# Mutations in a helical minibinder against the bacterial protease Prp

The binder covered a mostly helical surface of Prp, a bacterial ribosomal processing cysteine protease, where a stretch of aliphatic side chains was bordered by polar and charged ones. All structures and binding outcomes described here were computed, and none was measured.

Target sequence: MIRAEFYEKKGNLTGFKFSGHSGYAEAGEDVACAAVSSAVQLAVNILEELGCESEVSIGDNIIECICKNDGDISNRLLYVLKQHLEAILEEFPNTIKIIISEV

Starting binder sequence: SSDAEILRETRQRVEGMLRTAKENGLGQLERDVRFFRNALEILEELGGSPRALLRLAERFQRVFDAEVAAQ

Folding the sequences together gives this model.
Amino acid sequence: MIRAEFYEKKGNLTGFKFSGHSGYAEAGEDVACAAVSSAVQLAVNILEELGCESEVSIGDNIIECICKNDGDISNRLLYVLKQHLEAILEEFPNTIKIIISEV
Amino acid sequence: SSDAEILRETRQRVEGMLRTAKENGLGQLERDVRFFRNALEILEELGGSPRALLRLAERFQRVFDAEVAAQ
């Protein structure tokens, strides 16, 4: 199961932490993992093109991005990313756990 | 190439990928293209250059084409 945690501050999405899991694969988890990986890379690339100061950390099956700028730009993009993950989860149940954490 | 030509090529790539995914019944790739289109619209609205949009579309299309070929 992919853990998809979005950070929220003052009503704006400001970052995320996505991690994989170990254990038995759910049906469609390979498809979901590929789609999430592609979407996250696009989101990071767009934040960079917009000049957003972001801090990206990559570890064993973990990617974390924190946008340090004022939150309107990150909020719009990360909201669309969250909606996309919700659509993947709808097609491939139990592949993603979506969490919002206030920071 | 002019900015208009670059933007036209970018849109043509996105719509072509969307059509390919739909015609081949590739539902997840279709969702991926729709997400990509939405993300590019945000980038364009917020001042992203036409060349940045095209670069991202070219990168995305390489991944998309590989996924279609692997079905």
């Amino acid at each position: 199961m992919i853990r998809a945690e979005f950070y929220e501050k003052k009503g704006n999405l400001t970052g995320f932490k996505f991690s994989g899991h170990s254990g038995y694969a759910e049906a469609g988890e390979d498809v979901a993992c590929a789609a999430v990986s592609s979407a996250v890379q696009l989101a990071v690339n767009i934040l960079e093109e917009l000049g957003c100061e972001s801090e990206v950390s990559i570890g064993d099956n973990i990617i974390e991005c924190i946008c340090k700028n004022d939150g309107d730009i990150s909020n719009r993009l990360l909201y669309v990313l969250k909606q996309h993950l919700e659509a993947i989860l709808e097609e491939f149940p139990n592949t993603i756990k979506i969490i919002i954490s206030e920071v | 190439s002019s900015d208009a030509e670059i933007l036209r090529e970018t849109r043509q790539r996105v719509e072509g990928m969307l059509r390919t995914a739909k015609e081949n019944g590739l539902g997840q790739l279709e969702r991926d293209v729709r997400f990509f289109r939405n993300a590019l619209e945000i980038l364009e609205e917020l001042g992203g250059s036409p060349r940045a949009l095209l670069r991202l579309a070219e990168r995305f299309q390489r991944v998309f084409d590989a996924e279609v070929a692997a079905q």

In the starting model, the binder's second helix lay along target Ala35, Ala39, Leu42, Ile46, Leu50, Val80 and His84, forming salt bridges to target Arg76 and Glu91. Its third helix reached target Glu49. Each step mutated the working design, meaning the best binder up to that point, and was judged against it.

## Step 1: Ile42 to Leu

Binder Ile42, in the second helix, rested against target Val80. After its mutation to Leu, the interface was predicted to be more stable, and the variant became the working design. The leucine touched target Arg76, Leu77 and Val80, while binder Glu45 lost its salt bridge to Arg76. Removing a β-branched side chain from the helix may have mattered more than the added contacts.

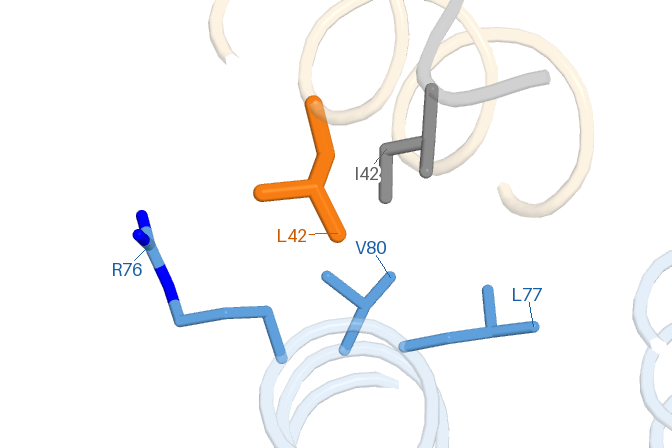
Binder Ile42 (gray) to Leu (orange), with target Arg76, Leu77 and Val80 (blue). These views use one predicted model apiece and draw its polar contacts as dashes; the discussion ignores those that don't recur across predictions.

## Step 2: Phe35 to Ser and Leu46 to Ser

Two second-helix residues became serine: Phe35, which sat among target Ala39, Leu42, Ala43, Val80, Leu81 and His84, and Leu46, which met target Ile73 and Arg76. With both in the sequence, predicted affinity was far lower, and the pair was discarded. The binder could not be placed reliably, probably because small polar side chains left a hydrophobic surface uncovered.

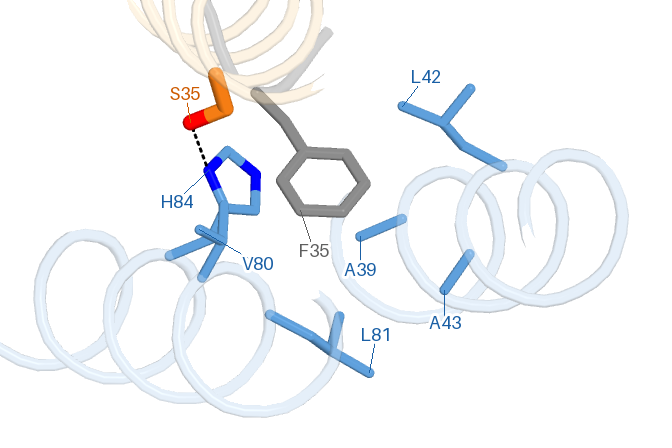
Binder Phe35 to Ser, with target Ala39, Leu42, Val80 and His84.

## Step 3: Gln28 to Val and Asp32 to Thr

Early in the second helix, Gln28 lay against target Ala35 and Asp32 hydrogen-bonded to target Ser38. Swapping in Val and Thr, respectively, greatly impaired modelled binding, and neither was kept. Val28 reached target Val31 and Ala35, but Thr32 only grazed the surface, and binder Leu42 left target Val80. The missing hydrogen bond and the modest helix propensity of both newcomers may have contributed.

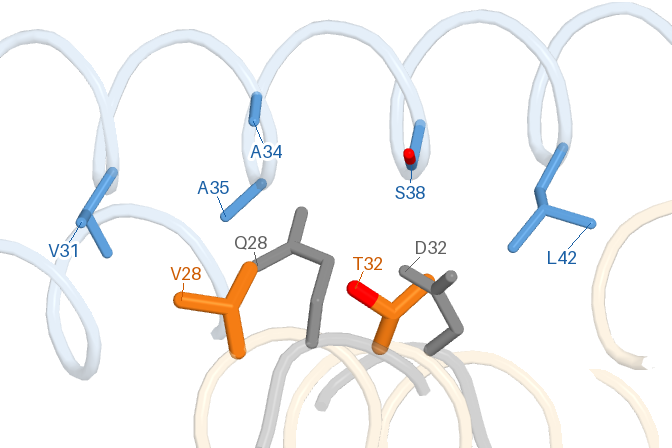
Binder Gln28 to Val and Asp32 to Thr, with target Val31, Ala35 and Ser38.

## Step 4: Asp32 to Ile and Phe35 to Tyr

Binder Asp32, the partner of target Ser38, became Ile, while Phe35, in the pocket around target Leu42 and Val80, became Tyr. The variant's predicted grip was far looser, and it was set aside. No dependable bound arrangement emerged. Burying a hydroxyl and removing a hydrogen bond could each have been costly.

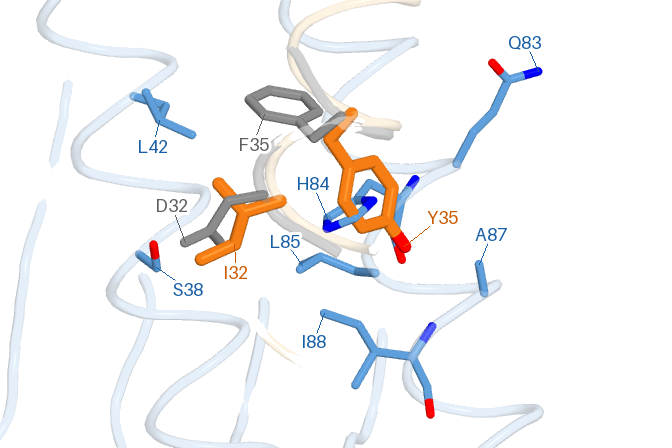
Binder Phe35 to Tyr and Asp32 to Ile, laid onto the earlier design's pose, with target Ser38, Leu42 and His84.

## Step 5: Phe36 to Leu

Phe36, in the binder's second helix, leaned on target Ile46. For predicted binding, its mutation to Leu was about neutral, so the working design stayed as it was. The smaller side chain merely brushed target Leu42, which suggested that the ring's contact had been worth little.

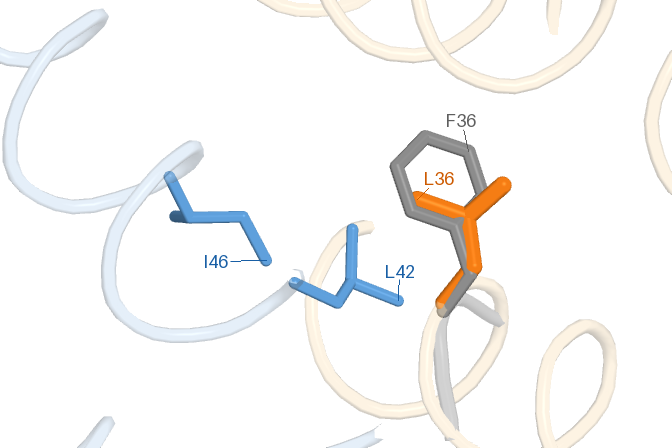
Binder Phe36 to Leu, with target Leu42 and Ile46.

## Step 6: Phe60 to Tyr

From the third helix, binder Phe60 contacted target Leu42. Predicted affinity was compromised by Tyr, and Phe was retained. The tyrosine still met that leucine, but binder Leu56 lost contact with target Ile46. Accommodating the hydroxyl may have shifted the third helix.

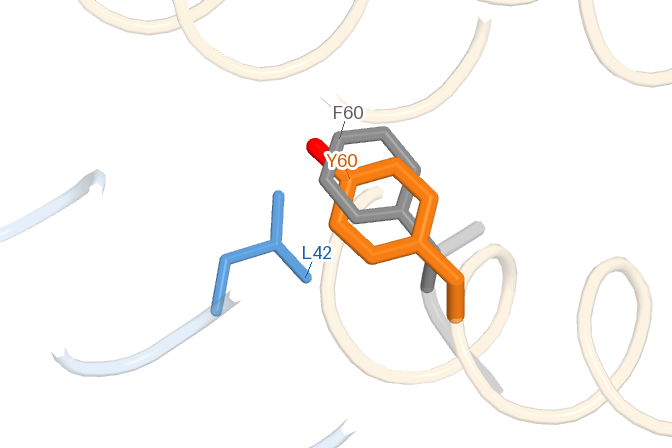
Binder Phe60 to Tyr, with target Leu42.

## Step 7: Gln28 to Arg and Leu46 to Gln

Binder Gln28, beside target Ala35, became Arg, and Leu46, against target Ile73 and Arg76, became Gln. The modelled interface was far less stable, and both mutations were dropped. Arg28 hardly reached target Ala34, and Gln46 kept only Ile73. Binder Arg31, Asp32 and Phe35 lost target Phe92, Ser38 and Ala43, respectively, although binder Leu43 gained target Ile46 and Glu45 regained its salt bridge. The helix seemed to have settled differently, and either mutation could have been responsible.

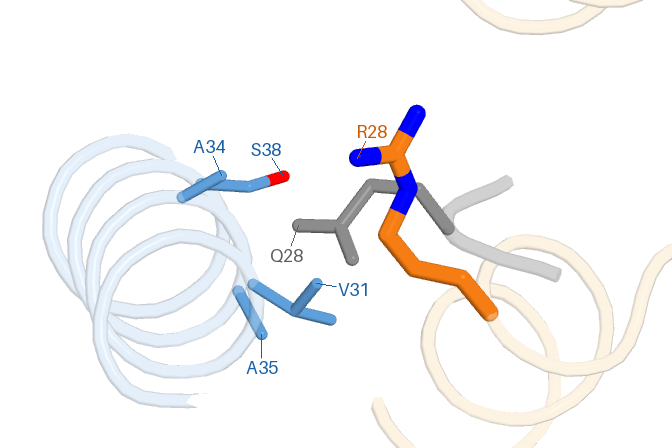
Binder Gln28 to Arg, with target Val31, Ala34, Ala35 and Ser38.

## Step 8: Leu42 to Pro

Binder Leu42 lay across target Arg76, Leu77 and Val80. Once Pro took its place, computed affinity was higher, and this variant became the working design. Proline touched only Arg76, but binder Glu45 recovered its salt bridge to that residue, Leu46 reached target Asp72, and Leu56 reached target Leu50. Proline usually strains a helix, yet its compactness may have let neighbouring residues approach the target.

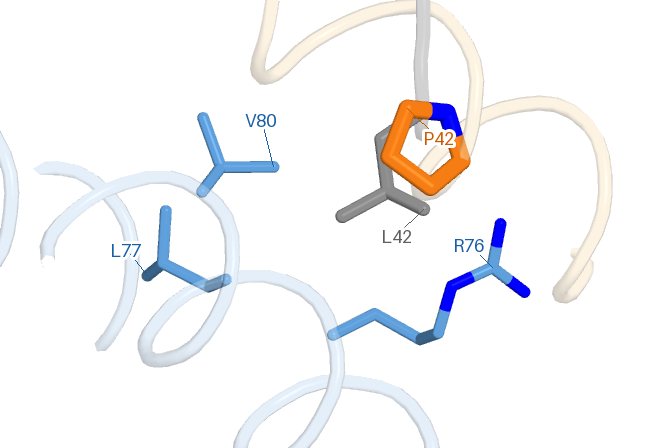
Binder Leu42 to Pro, with target Arg76, Leu77 and Val80.

## Step 9: Gln28 to His and Glu45 to Asp

In the second helix, Gln28 touched target Ala35 and Glu45 paired with target Arg76. Introducing His and Asp, respectively, did not appreciably alter predicted binding, and the pair was not adopted. Neither new residue held a steady contact, and binder Phe35 lost target Ala43. New packing of binder Arg31 against target His84 and Ile88, and of binder Arg55 against target Glu49, may have compensated.

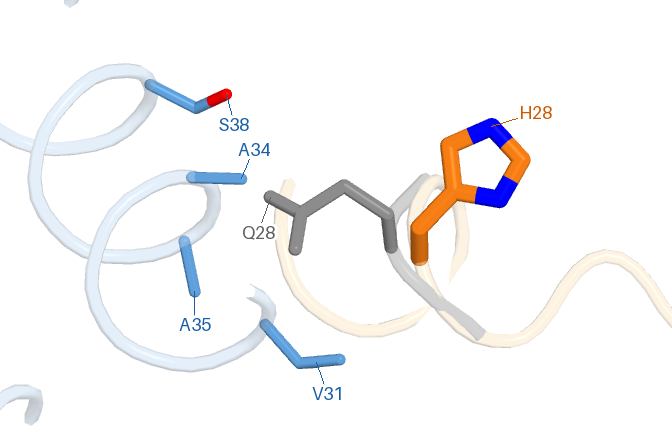
Binder Gln28 to His, with target Val31, Ala34, Ala35 and Ser38.

## Step 10: Asp32 to Ile and Phe60 to Tyr

Binder Asp32 hydrogen-bonded to target Ser38 and, like Phe60, touched target Leu42. With Ile32 and Tyr60, the computed grip was far looser, and the working design stood. Ile32 nestled against target Ser38, Ala39 and Leu42, while Tyr60 kept its packing and hydrogen-bonded to target Asn45. Binder Phe36 and Leu56 lost target Ile46 and Leu50, respectively. Tyr60 alone had cost less in an earlier design, so losing the bond to Ser38 plausibly added to the penalty.

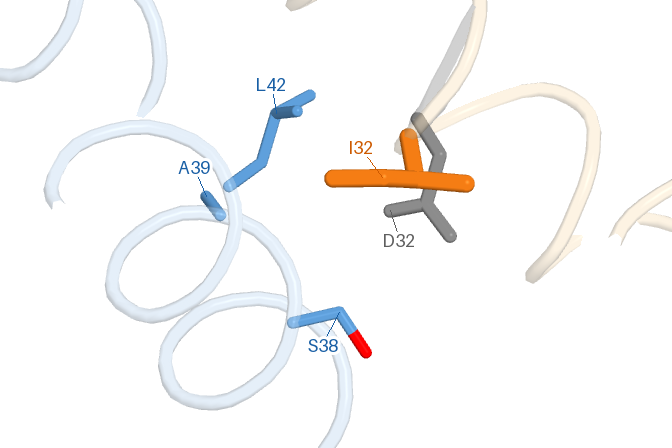
Binder Asp32 to Ile, with target Ser38, Ala39 and Leu42.

## Step 11: Phe35 to Ala

Binder Phe35 occupied the pocket lined by target Ala39, Leu42, Ala43, Val80, Leu81 and His84. Its mutation to Ala was severely detrimental to predicted binding and was rejected. No trustworthy complex was obtained. As a lone mutation, this tied the loss to the phenyl ring, which probably anchored the binder between two target helices.

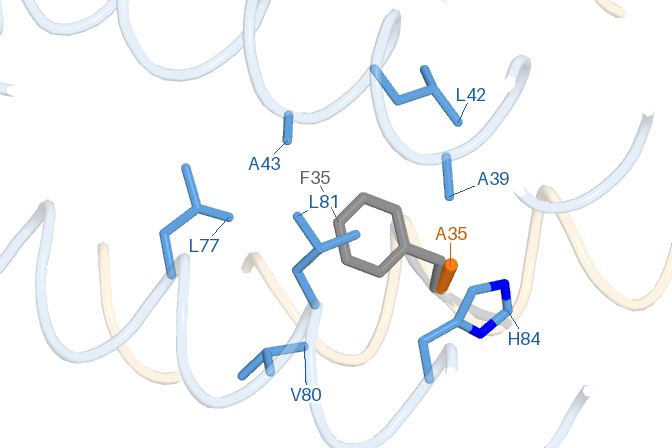
Binder Phe35 to Ala, laid onto the earlier design's pose, with target Leu42, Val80, Leu81 and His84.

## Step 12: Phe36 to Leu and Pro42 to Ala

Binder Phe36, against target Ile46, became Leu, and Pro42, against target Arg76, became Ala. Predicted affinity improved, and both mutations entered the working design. Leu36 only skimmed target Leu42, while Ala42 kept the Arg76 contact. Alanine may have offered compactness without proline's backbone strain. The neutral result for Leu36 in step 5 fitted that reading, but Ala42 was never tested alone.

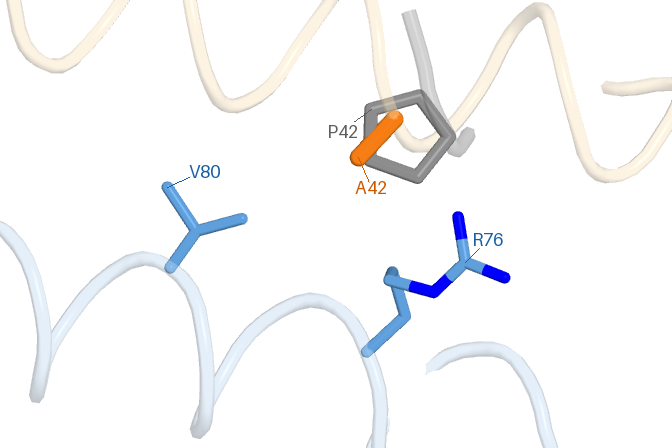
Binder Pro42 to Ala, with target Arg76 and Val80.

## Step 13: Asp32 to Ala and Phe35 to Ser

Binder Asp32, bonded to target Ser38, became Ala, and Phe35, in its hydrophobic pocket, became Ser. The resulting interface was expected to be far less stable, and the variant was abandoned. The binder's position was left uncertain. Given step 11, removing the ring probably sufficed, so little could be inferred about Ala32.

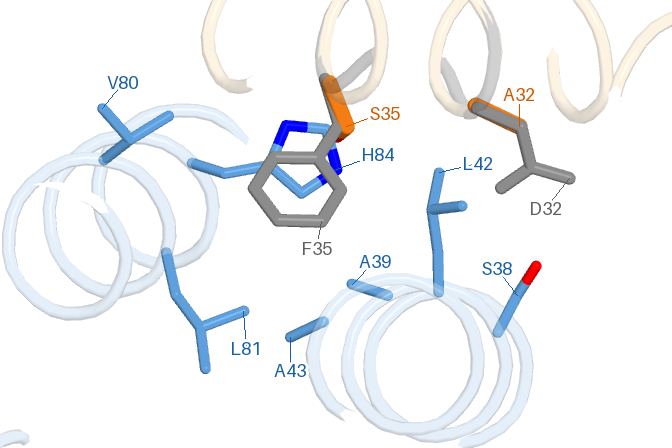
Binder Phe35 to Ser and Asp32 to Ala, laid onto the earlier design's pose, with target Ser38, Leu42 and Val80.

## Step 14: Arg31 to Lys

Arg31, in the second helix, formed a salt bridge with target Glu91 and lay against target Phe92. With Lys in the sequence, predicted affinity was lower, so Arg stayed. Lysine preserved the salt bridge but lost Phe92, while binder Gln28 gained a hydrogen bond to the backbone of target Ala35. Charge alone seemed insufficient, perhaps because arginine's longer, flat-ended side chain also supplied packing.

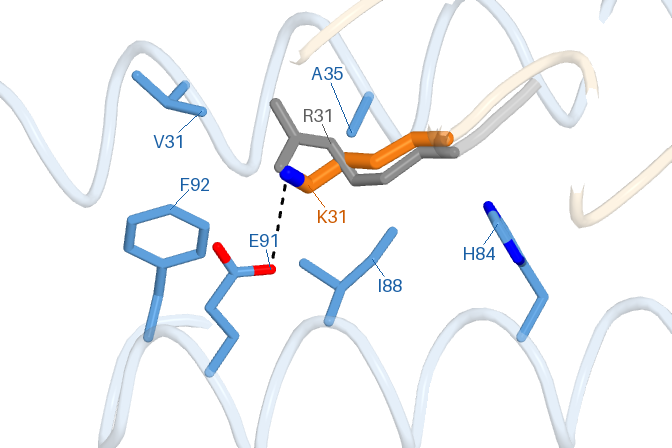
Binder Arg31 to Lys, with target His84, Ile88, Glu91 and Phe92.

## Step 15: Phe35 to Leu and Glu45 to Trp

Binder Phe35 filled the pocket by target Val80 and His84, and Glu45 paired with target Arg76. Replacing them with Leu and Trp, respectively, sharply impaired computed binding, and neither was carried forward. No credible placement was found. Leucine may have underfilled the pocket, while tryptophan exchanged a complementary charge for bulk, but these effects could not be separated.

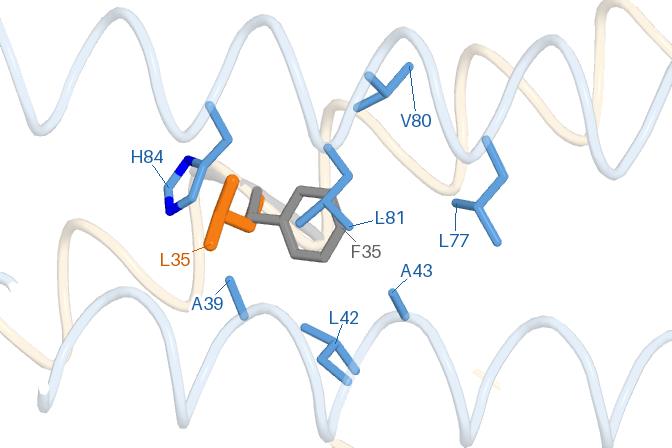
Binder Phe35 to Leu, laid onto the earlier design's pose, with target Leu42, Val80, Leu81 and His84.

## Step 16: Gln28 to Val

Binder Gln28 rested on target Ala35. The Val variant's predicted grip was looser, and Gln remained. Valine made only glancing contact with target Ser38. The Ala35 contact had also vanished in step 9 without net cost, so valine's poorer fit to a helix was perhaps the likelier cause.

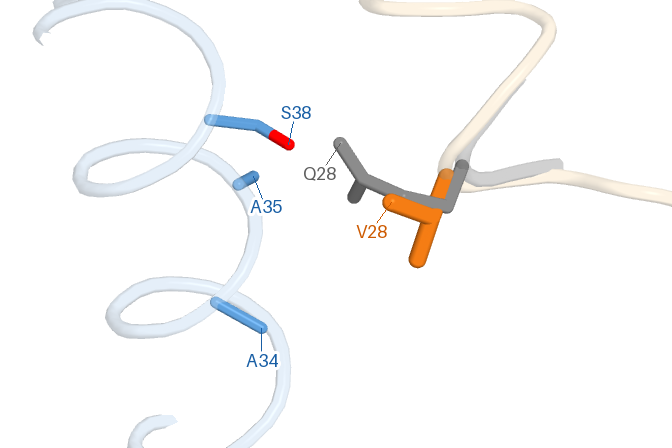
Binder Gln28 to Val, with target Ala34, Ala35 and Ser38.

## Step 17: Ala39 to Val

Binder Ala39, in the second helix, lay just within reach of target Ile46, Leu77 and Val80. For modelled binding, its mutation to Val was roughly neutral, and it was not adopted. Valine packed against Ile46 and Leu77, and binder Arg59 gained packing with target Glu49. The contacts did not explain the lack of benefit.

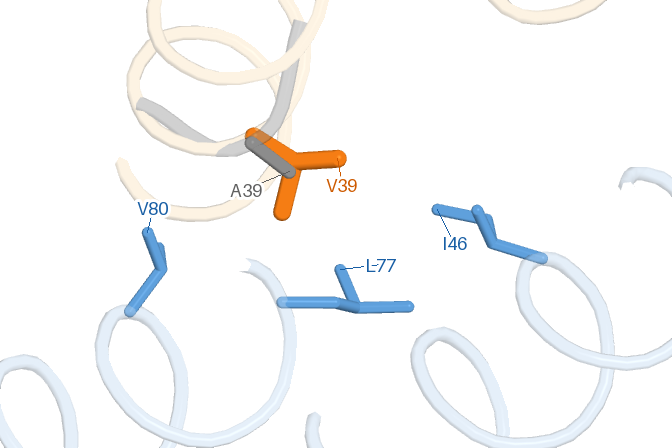
Binder Ala39 to Val, with target Ile46, Leu77 and Val80.

## Step 18: Ala39 to Tyr and Leu56 to Thr

Binder Ala39, lightly touching target Ile46, Leu77 and Val80, became Tyr, and third-helix Leu56, against target Ile46 and Glu49, became Thr. Predicted affinity was heavily compromised, and the pair was discarded. Tyr39 met Ile46 and Leu77, while Thr56 kept Ile46 and hydrogen-bonded to Glu49. These contacts gave no clear explanation, although crowding by tyrosine or reduced burial by threonine was possible.

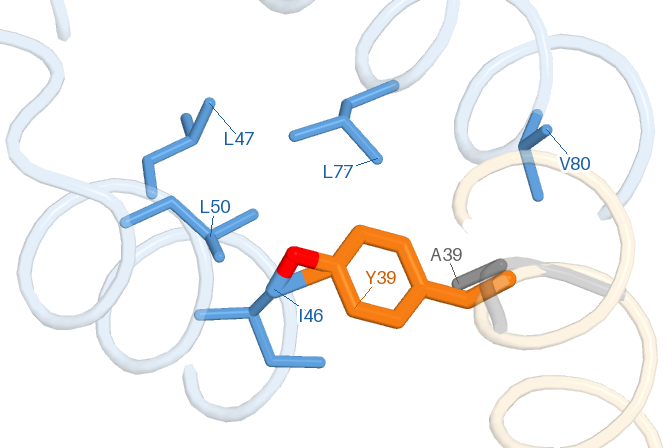
Binder Ala39 to Tyr, with target Ile46, Leu50, Leu77 and Val80.

## The final design: Phe36 to Leu and Ile42 to Ala

The best design overall came from step 12. It differed from the start only at Leu36 and Ala42, and was predicted to bind far better, through a confidently modelled interface.

Final binder sequence: SSDAEILRETRQRVEGMLRTAKENGLGQLERDVRFLRNALEALEELGGSPRALLRLAERFQRVFDAEVAAQ

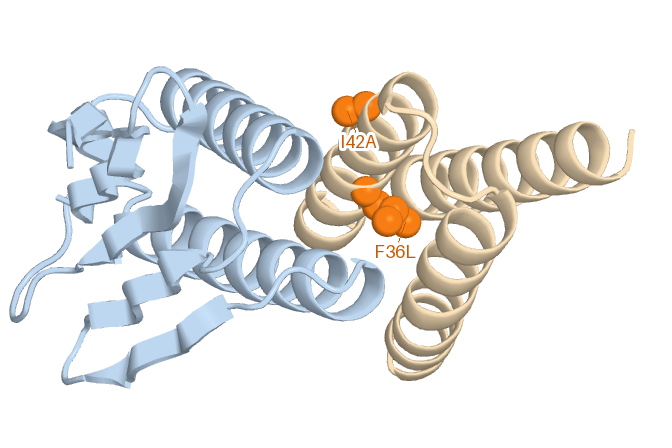
The final complex, with the target pale blue, the binder pale orange and side chains that differ from the start as orange spheres.

Above all, the predictions favored Phe at binder position 35, seated among target Ala39, Leu42, Ala43, Val80, Leu81 and His84. Every variant lacking it fared far worse, although only Ala was tested alone. Nearby, they favored Arg over Lys at 31, facing target Glu91 and Phe92, and Gln over Val at 28. Asp32, hydrogen-bonded to target Ser38, also appeared preferable, though it was only ever mutated alongside another residue.

Farther along the helix, the predictions favored a small, helix-compatible residue at binder position 42 and, on evidence from paired mutations, a hydrophobic Leu at 46. Position 36 accepted Phe or Leu, and position 39 Ala or Val. Binder Leu43, Leu56 and Phe60 covered target Leu50, Ile46 and Leu42, respectively, while salt bridges joined binder Glu45 to target Arg76 and binder Arg55 and Arg59 to target Glu49.

The predictions disfavored emptying the Phe35 pocket, adding a hydroxyl at position 60, and combinations that put polar residues at 46 or 56 or large aromatic ones at 39 or 45. Additional contacts alone did not reliably raise predicted affinity.